# Reading an antibody interface on a DUF3039 domain-containing protein

## The covered surface

The target is a DUF3039 domain-containing protein from Geodermatophilaceae. The binder, an antibody Fv, covers a surface built from helices, strands and loops, where nonpolar patches of proline, valine, alanine and leucine lie among charged arginines, aspartates and a glutamate. Every binding effect described here was computed by scoring interfaces from a structure prediction model; none was measured.

Target sequence: MSTPWTGRETTPVTLPDAEGGTTAEQMAGPLHAVPAGGEDLARVTSLCNVAVRVWGQRPFDRADADACPVCAERAGADDRTT

Starting design, heavy then light chain: VH: QVQLVQSGAEVKKPGASVKLSCKASGYSLNSNLIHWVRQAPGQSLEWLGWIYLGNGWTQYSQKFQDRVTITRDTSARTSYMELSSLRSGDTAVYFCARILVGGAILGFSYWGKGTLVTVSS VL: DIQMTQSPDSLAVSLGERATINCKSSQSLYSDYFEENSLAWYQQKPGQPPKVLIYWDGTRASGVPDRFSASGSGTDFTLTISSLQAADVAVYYCHQYLSRYSTFGQGTKVEIK

This is the structural model for those sequences.
Amino acid sequence: MSTPWTGRETTPVTLPDAEGGTTAEQMAGPLHAVPAGGEDLARVTSLCNVAVRVWGQRPFDRADADACPVCAERAGADDRTT
Amino acid sequence: QVQLVQSGAEVKKPGASVKLSCKASGYSLNSNLIHWVRQAPGQSLEWLGWIYLGNGWTQYSQKFQDRVTITRDTSARTSYMELSSLRSGDTAVYFCARILVGGAILGFSYWGKGTLVTVSS
Amino acid sequence: DIQMTQSPDSLAVSLGERATINCKSSQSLYSDYFEENSLAWYQQKPGQPPKVLIYWDGTRASGVPDRFSASGSGTDFTLTISSLQAADVAVYYCHQYLSRYSTFGQGTKVEIK
């Protein structure tokens, strides 16, 4: 299996200068593991089954203080030998 | 070898709270995620939530989120689960559990022996 | 939440015969990353915690006899005991670990007929 990439959750925001408000997304929350190979900012499902966006097309760091603990465990469990 | 050592049985009255403990022994810096699962007599398993001992992050079952609080003491590698506003339907054995990290097993390979909580009038 | 439904609720099988337990999830359990279904099976005997038997698409945990096997995909899963022994009398649970939370089936009690 390929090394998973990093994803982030998003929240809607309204841009302050737009008349009537323009909706955008803000990247927030824990870092998630996602399958490698997606376009940056593409919608993807994380290893913990959370809808996220690809974030920078970079490897997921299980040791990052902001890493989702479930994703970190699952990324570390990809060796299925006994 | 990982062991999960749980606190002793409790008897409580309705409306009270109970706080149970689960100590993880053995070592693995790769996983400090402890799950809490309960089982009423003759009933199925119900997942309550998890805590990551490393930073205290939690996820709760939607059913229990208003009454359950899971906490930690990292120096003791211990998780606590507190259930408030107890009612007779909360009579159950309360387990803690975790996965085997690095062994490709994402099922719960390690379980505590369970703690019986009895809620009676 | 992902719901897990087992059938039957109880099953009586003669020694040496095949026991079959079904589990259905409300949505697919397939993990694109692992290329496996995120489901485990547990055996629980009275007074004991559950014991994991099989995870993924049929991988037996250490020490589990090869008479235990599992199959299925997507939303429909089966645990099979090919030749029931007295030691296999227990309650069996399926468990999804696809999501951040866990959901269990209601259990299937297996007895000797």

Residues are numbered sequentially along each chain as shown, not by an antibody scheme. In the starting model, heavy Leu33, Trp50, Tyr52 and Trp57 packed around target Pro69, and heavy Ser31 hydrogen-bonded to target Glu73. Light Tyr33 and Phe34 lay against target Leu47 and Asp78, while the third light loop reached target Arg74 and Cys48. Each variant below changed the current lead, meaning the best design so far.

## First loops and the heavy third loop

The first variant carried heavy N32F in CDR-H1, heavy V101Q in CDR-H3 and light D32E in CDR-L1. It was more likely to bind, by the model, and all three substitutions were carried forward. Heavy Asn32 had made no steady contact, whereas Phe32 brushed target Glu73. Val101 gave up a light touch on that same glutamate, and light residue 32 contacted nothing before or after. Heavy Leu33 gained a backbone hydrogen bond to Glu73, while the bond from heavy Ser31 was lost. These mixed changes don't clearly explain the gain.

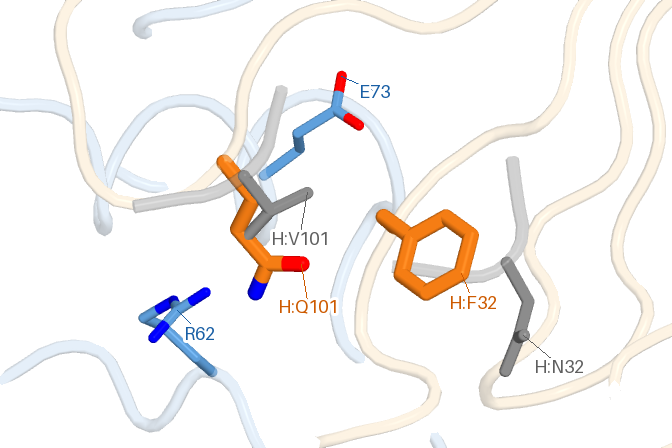
Close-up of heavy N32F and V101Q near target Arg62 and Glu73, with old side chains in gray, new ones in orange and target residues in blue. Here and below, any dashes link polar atoms that lie close in one sampled model; the text counts only contacts that most of the models share.

The next variant combined heavy Q101E and L106Y, both in CDR-H3, with light Y33K in CDR-L1. Predicted affinity decreased sharply, and the current lead stayed. Light Tyr33 had packed on target Pro35 and Leu47 and hydrogen-bonded to the backbone of Ser2; the two heavy residues had no steady contacts. With the substitutions in place, the model no longer settled on a binding arrangement. A charged lysine probably suits that nonpolar patch less well than an aromatic ring, though the three changes were not separated.

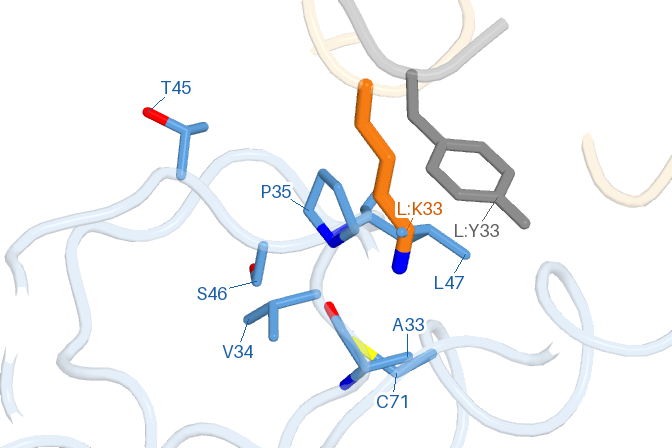
Close-up of light Y33K, laid onto the earlier design's pose, near target Val34, Pro35 and Leu47.

## The two third loops

Heavy G103R and A104G were then tested with light R100T in CDR-L3. The trio was predicted to strengthen binding and became the current lead. Heavy Gly103 had only grazed target Gly76 and Asp78, and Arg103 held no steady contact; residue 104 had none in either form. Light Thr100 kept the packing on target Cys48 and Val70 but lost that on Val50. Nothing in these contacts accounts for the improvement.

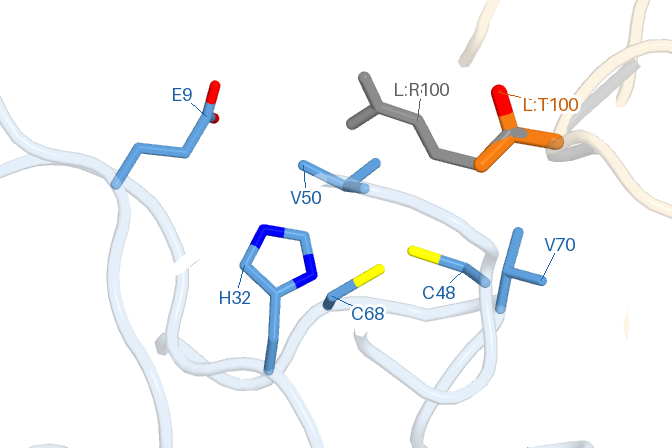
Close-up of light R100T near target Cys48, Val50 and Val70.

Heavy S31E in CDR-H1 was paired with light Y97Q in CDR-L3. Predicted affinity was about unchanged, so neither substitution was kept. Heavy Ser31 had brushed target Arg62, and Glu31 formed a salt bridge with it. Elsewhere, heavy Arg98 lost its salt bridge with target Asp79, while heavy Arg103 gained a backbone-to-backbone hydrogen bond with Gly76. One charge pair gained and another lost may have roughly cancelled. Light residue 97 held target Arg74 through its own backbone, and that bond survived the swap.

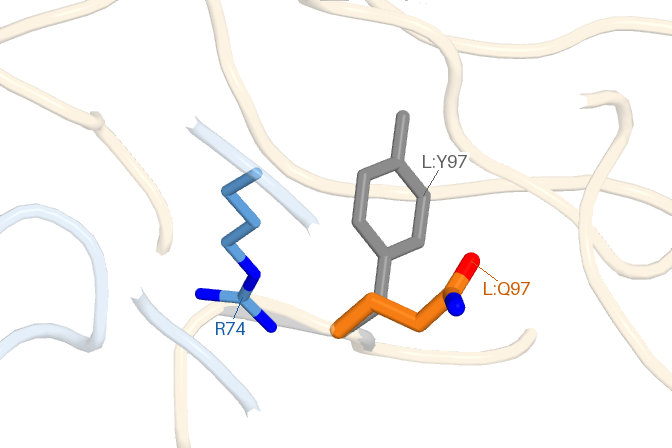
Close-up of light Y97Q near target Arg74.

## Light Tyr33 and the tip of CDR-H3

Another variant joined heavy N30D in CDR-H1, light Y33R in CDR-L1 and light S99N in CDR-L3. By the model, it was much less likely to bind, and the current lead stood. Light Tyr33 had packed on target Pro35 and Leu47, and the backbone of light Ser99 had bonded to Arg74; heavy Asn30 had touched nothing steadily. No dependable placement remained in the prediction. Arginine, like lysine before it, probably brought an unwelcome charge to the nonpolar patch, but the other two changes may also have contributed.

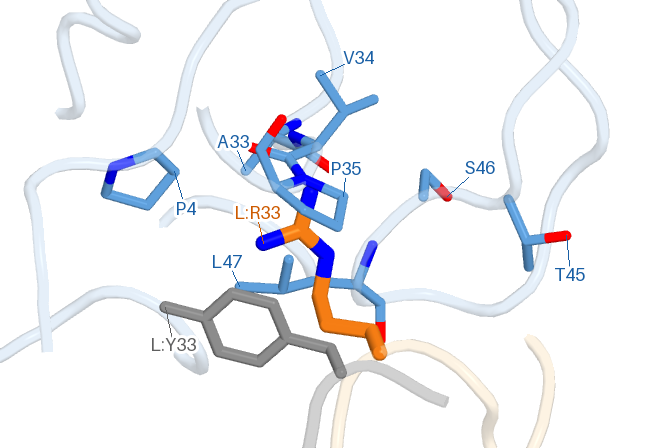
Close-up of light Y33R, laid onto the earlier design's pose, near target Val34, Pro35 and Leu47.

Three CDR-H3 substitutions followed together: heavy L100R, G102R and L106F. They were expected to help, and all were carried forward. Leu100 lost a light touch on target Asp79, while Arg102 picked one up. Phe106 packed on target Arg74, where Leu106 had made no steady contact. The larger, aromatic side chain plausibly offered more surface to that arginine, although its share of the gain was not isolated.

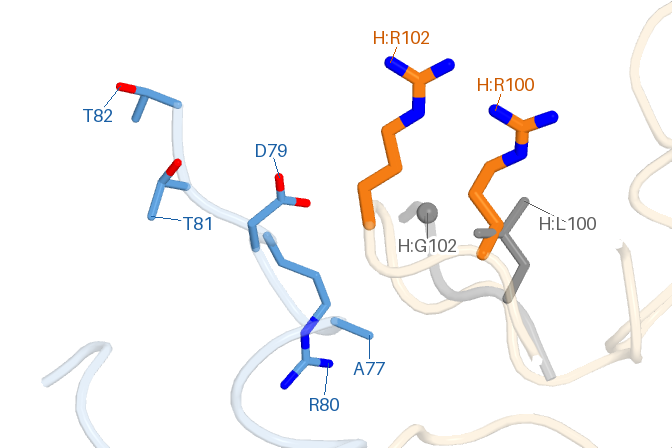
Close-up of heavy L100R and G102R near target Ala77, Asp79 and Arg80.

Heavy S31N in CDR-H1, heavy R103G in CDR-H3 and light D57A in CDR-L2 came next. This variant was predicted to strengthen binding and became the current lead. Heavy residue 31 still only brushed target Arg62 and Glu73, and light residue 57 had no steady contact in either form. Arg103 had grazed target Ala77; Gly103 made backbone hydrogen bonds to Ala77 and Asp79. Removing a bulky side chain may have let the loop come closer. Light Tyr33 also gained packing on Val34.

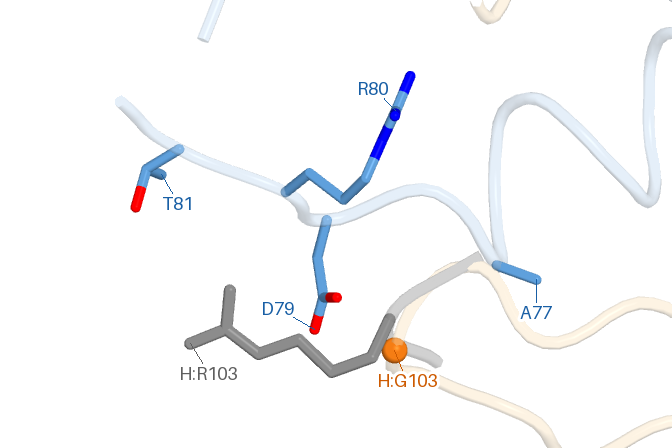
Close-up of heavy R103G near target Ala77, Asp79 and Arg80.

## The helix face and its neighbors

Heavy L33F in CDR-H1 was combined with light F34T in CDR-L1 and light Y97L in CDR-L3. The set was predicted to weaken binding greatly, and none of it was kept. Heavy Leu33 had packed on target Pro69, Val70 and Glu73 and bonded to Glu73 through its backbone. Light Phe34 had packed on Leu47 and Asp78, with a backbone bond to Arg80, and light Tyr97 had held Arg74 by its backbone. The model could not place the new version with confidence. Small, polar threonine probably could not replace the packing of phenylalanine, but the loss cannot be assigned to one change.

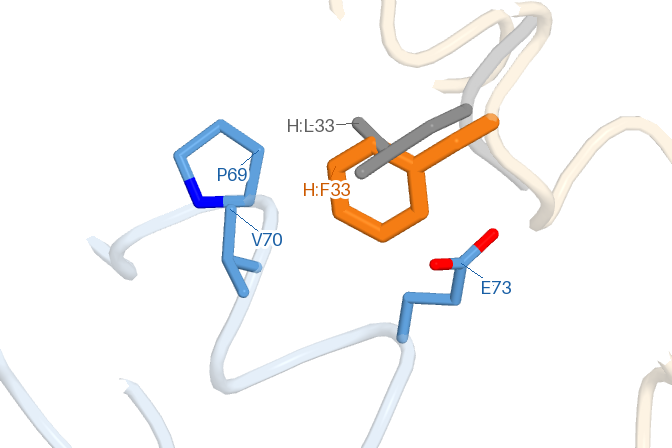
Close-up of heavy L33F, laid onto the earlier design's pose, near target Pro69, Val70 and Glu73.

Heavy Y52G in CDR-H2 was joined by heavy G103P and G104E in CDR-H3. Predicted affinity decreased, and the current lead remained. Tyr52 had packed on target Pro69, which Gly52 merely grazed. Residues 103 and 104 lost their backbone bonds to Ala77, and 103 also lost its bond to Asp79. The pose shifted: heavy Asn55 gained side-chain hydrogen bonds to the backbones of Ala65 and Ala67, but light Glu32 lost its hydrogen bond to Thr45. Glycine has no side chain with which to replace tyrosine's packing, a likely part of the cost.

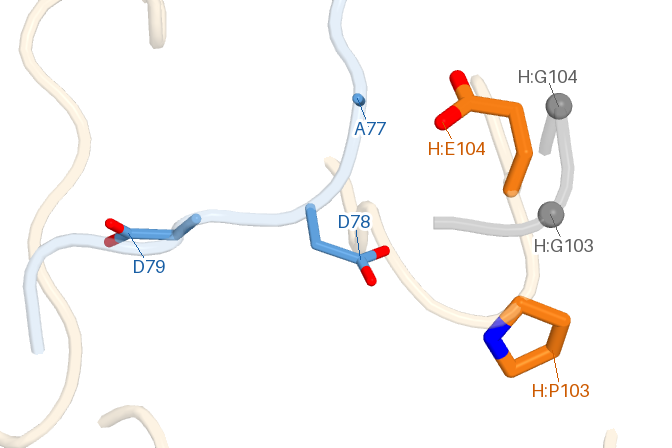
Close-up of heavy G103P and G104E near target Ala77, Asp78 and Asp79.

## Light-chain edge and CDR-H2

Light E32D in CDR-L1 was tried with light L98F in CDR-L3. The model saw essentially no difference in binding, and neither was adopted. Glu32 had hydrogen-bonded to target Thr45, while the shorter Asp32 only brushed Thr45 and Asn49. Phe98 kept the packing on Asn49 and added a backbone bond to it. Light Ser31 gained a hydrogen bond to Asn49, but light Ser99 lost its backbone bond to Arg74. Gains and losses appeared to balance.

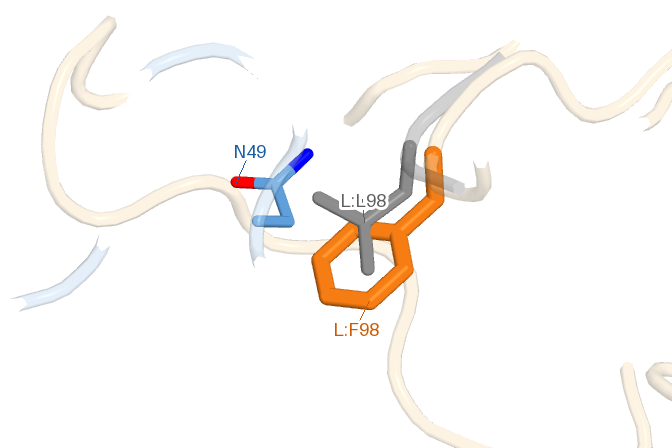
Close-up of light L98F near target Asn49.

Heavy N55L in CDR-H2 and heavy R102N in CDR-H3 formed the next pair. It was more likely to bind, by the model, and both substitutions joined the current lead. Asn55 had brushed target Ala65, Ala67 and Pro69; Leu55 packed on Ala65. Residue 102 lightly touched Ala77 and Asp79 in both forms. Elsewhere, heavy Leu33 lost packing on Val70, and light Ser99 lost its backbone bond to Arg74. Nonpolar leucine plausibly suits an alanine better than polar asparagine does.

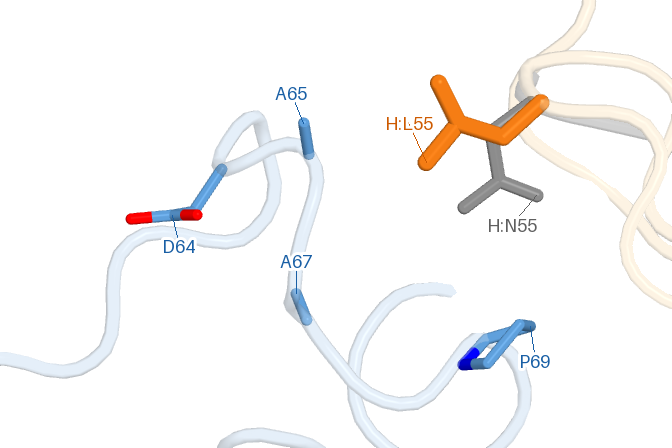
Close-up of heavy N55L near target Asp64, Ala65, Ala67 and Pro69.

## The central loops again

Heavy L33Y and G103D were combined with light E32M. Predicted affinity decreased greatly, leaving the current lead in place. Heavy Leu33 had packed on target Pro69 and Glu73, Gly103 had made backbone bonds to Ala77 and Asp79, and light Glu32 had bonded to Thr45. None of this was retained in a trustworthy pose. Aspartate at 103 probably placed one negative charge near another, target Asp79, though all three positions had contacts to lose.

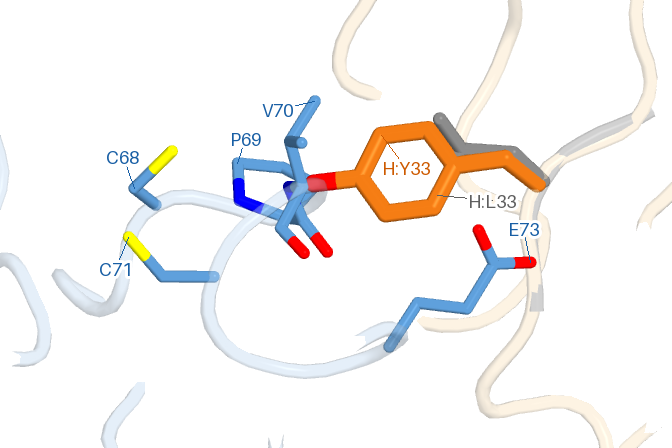
Close-up of heavy L33Y, laid onto the earlier design's pose, near target Pro69, Val70 and Glu73.

Heavy F32Y was grouped with light E32L and Y33D. The combination was expected to hurt binding badly, and the current lead was unchanged. Heavy Phe32 had packed on target Glu73, light Glu32 had bonded to Thr45, and light Tyr33 had packed on Val34, Pro35, Ser46 and Leu47. The prediction lost its clear arrangement. Exchanging an aromatic ring for a small, charged aspartate likely cost packing at light 33, but the variant does not isolate that effect.

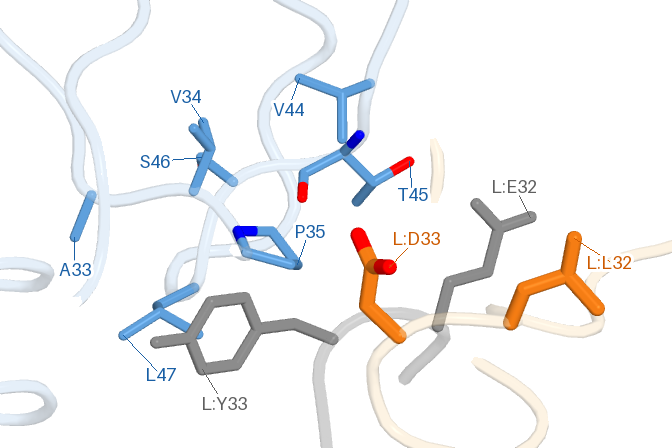
Close-up of light E32L and Y33D near target Val34, Pro35, Thr45 and Leu47.

Heavy G104F and F106I were tested with light F34Y. By the model, this variant was far less likely to bind, and nothing was carried forward. The pose shifted. Heavy residues 103 and 104 lost their backbone bonds, and residue 106 lost its packing on target Arg74, although neighboring heavy Ile105 now packed there. Light Tyr34 kept Leu47, lost Asp78 and gained a side-chain hydrogen bond to the backbone of Arg74. The bulk of Phe104 may have pushed the loop away; the new contacts evidently did not compensate.

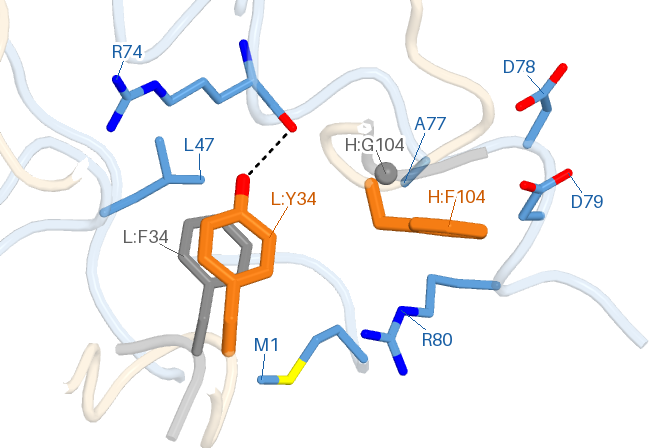
Close-up of heavy G104F and light F34Y near target Leu47, Arg74, Ala77 and Asp79.

Heavy L33F returned, now with heavy N102D and light T100L. Binding was again predicted to weaken greatly, and the current lead held. Leu33 had packed on target Pro69 and Glu73, Asn102 had brushed Ala77 and Asp79, and light Thr100 had packed on Cys48 and Val70. The model gave no reliable placement for the changed design. Asp102 probably faced repulsion from Asp79, but this explanation covers only one of three substitutions.

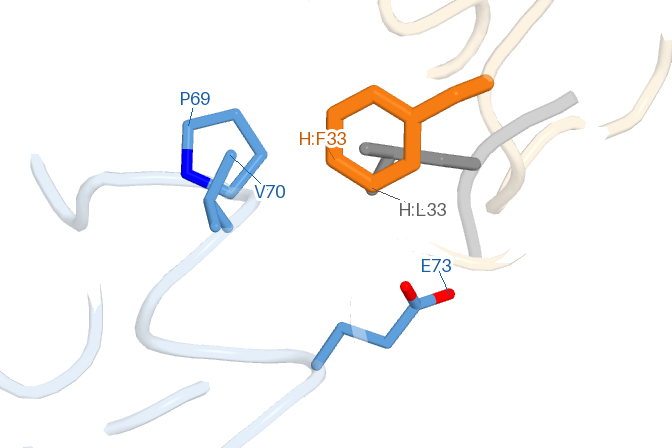
Close-up of heavy L33F near target Pro69, Val70 and Glu73.

## The assembled interface

The best design was therefore the lead established by heavy N55L and R102N. It was much more likely to bind than the starting design, by the model, which also placed its interface with confidence.

Final design, heavy then light chain: VH: QVQLVQSGAEVKKPGASVKLSCKASGYSLNNFLIHWVRQAPGQSLEWLGWIYLGLGWTQYSQKFQDRVTITRDTSARTSYMELSSLRSGDTAVYFCARIRQNGGIFGFSYWGKGTLVTVSS VL: DIQMTQSPDSLAVSLGERATINCKSSQSLYSEYFEENSLAWYQQKPGQPPKVLIYWAGTRASGVPDRFSASGSGTDFTLTISSLQAADVAVYYCHQYLSTYSTFGQGTKVEIK

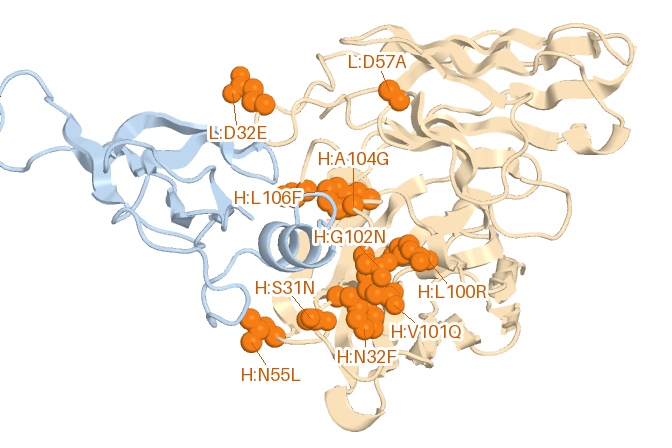
The whole final complex, with the target in pale blue, the binder in pale orange and the side chains that differ from the start as orange spheres.

## What this target wants from a binder

The predictions favor a nonpolar heavy-chain cluster around target Pro69. Leu33, Trp50, Tyr52 and Trp57 supply it, although neither tryptophan was varied. Leucine looks preferable at 33: phenylalanine and tyrosine appeared only in variants that fell sharply, always with other changes. Leu55 adds packing on Ala65.

In CDR-H3, small glycines at 103 and 104 allow backbone bonds to Ala77 and Asp79. Proline or aspartate at 103, and glutamate or phenylalanine at 104, came with losses. Arg103 did appear in an improved variant, so the preference there is not absolute. Phenylalanine is favored at 106, against Arg74. Near Asp79, residue 102 accompanied gains as arginine and asparagine, but a large loss as aspartate.

On the light chain, the model favors aromatic Tyr33 against Val34, Pro35 and Leu47; lysine, arginine and aspartate all came with large losses. Phe34 is the favored neighbor, and an acid at 32 suits Thr45 better than leucine or methionine seemed to. Thr100 fits beside Cys48 and Val70. Residues 97 and 98 appear more forgiving, since Gln97 and Phe98 changed little.

The things to avoid, then, are charge at light 33, bulk at heavy 104 and added negative charge near Asp79. Because substitutions were always tested together, each lesson is a lead for single-change tests, not a settled rule.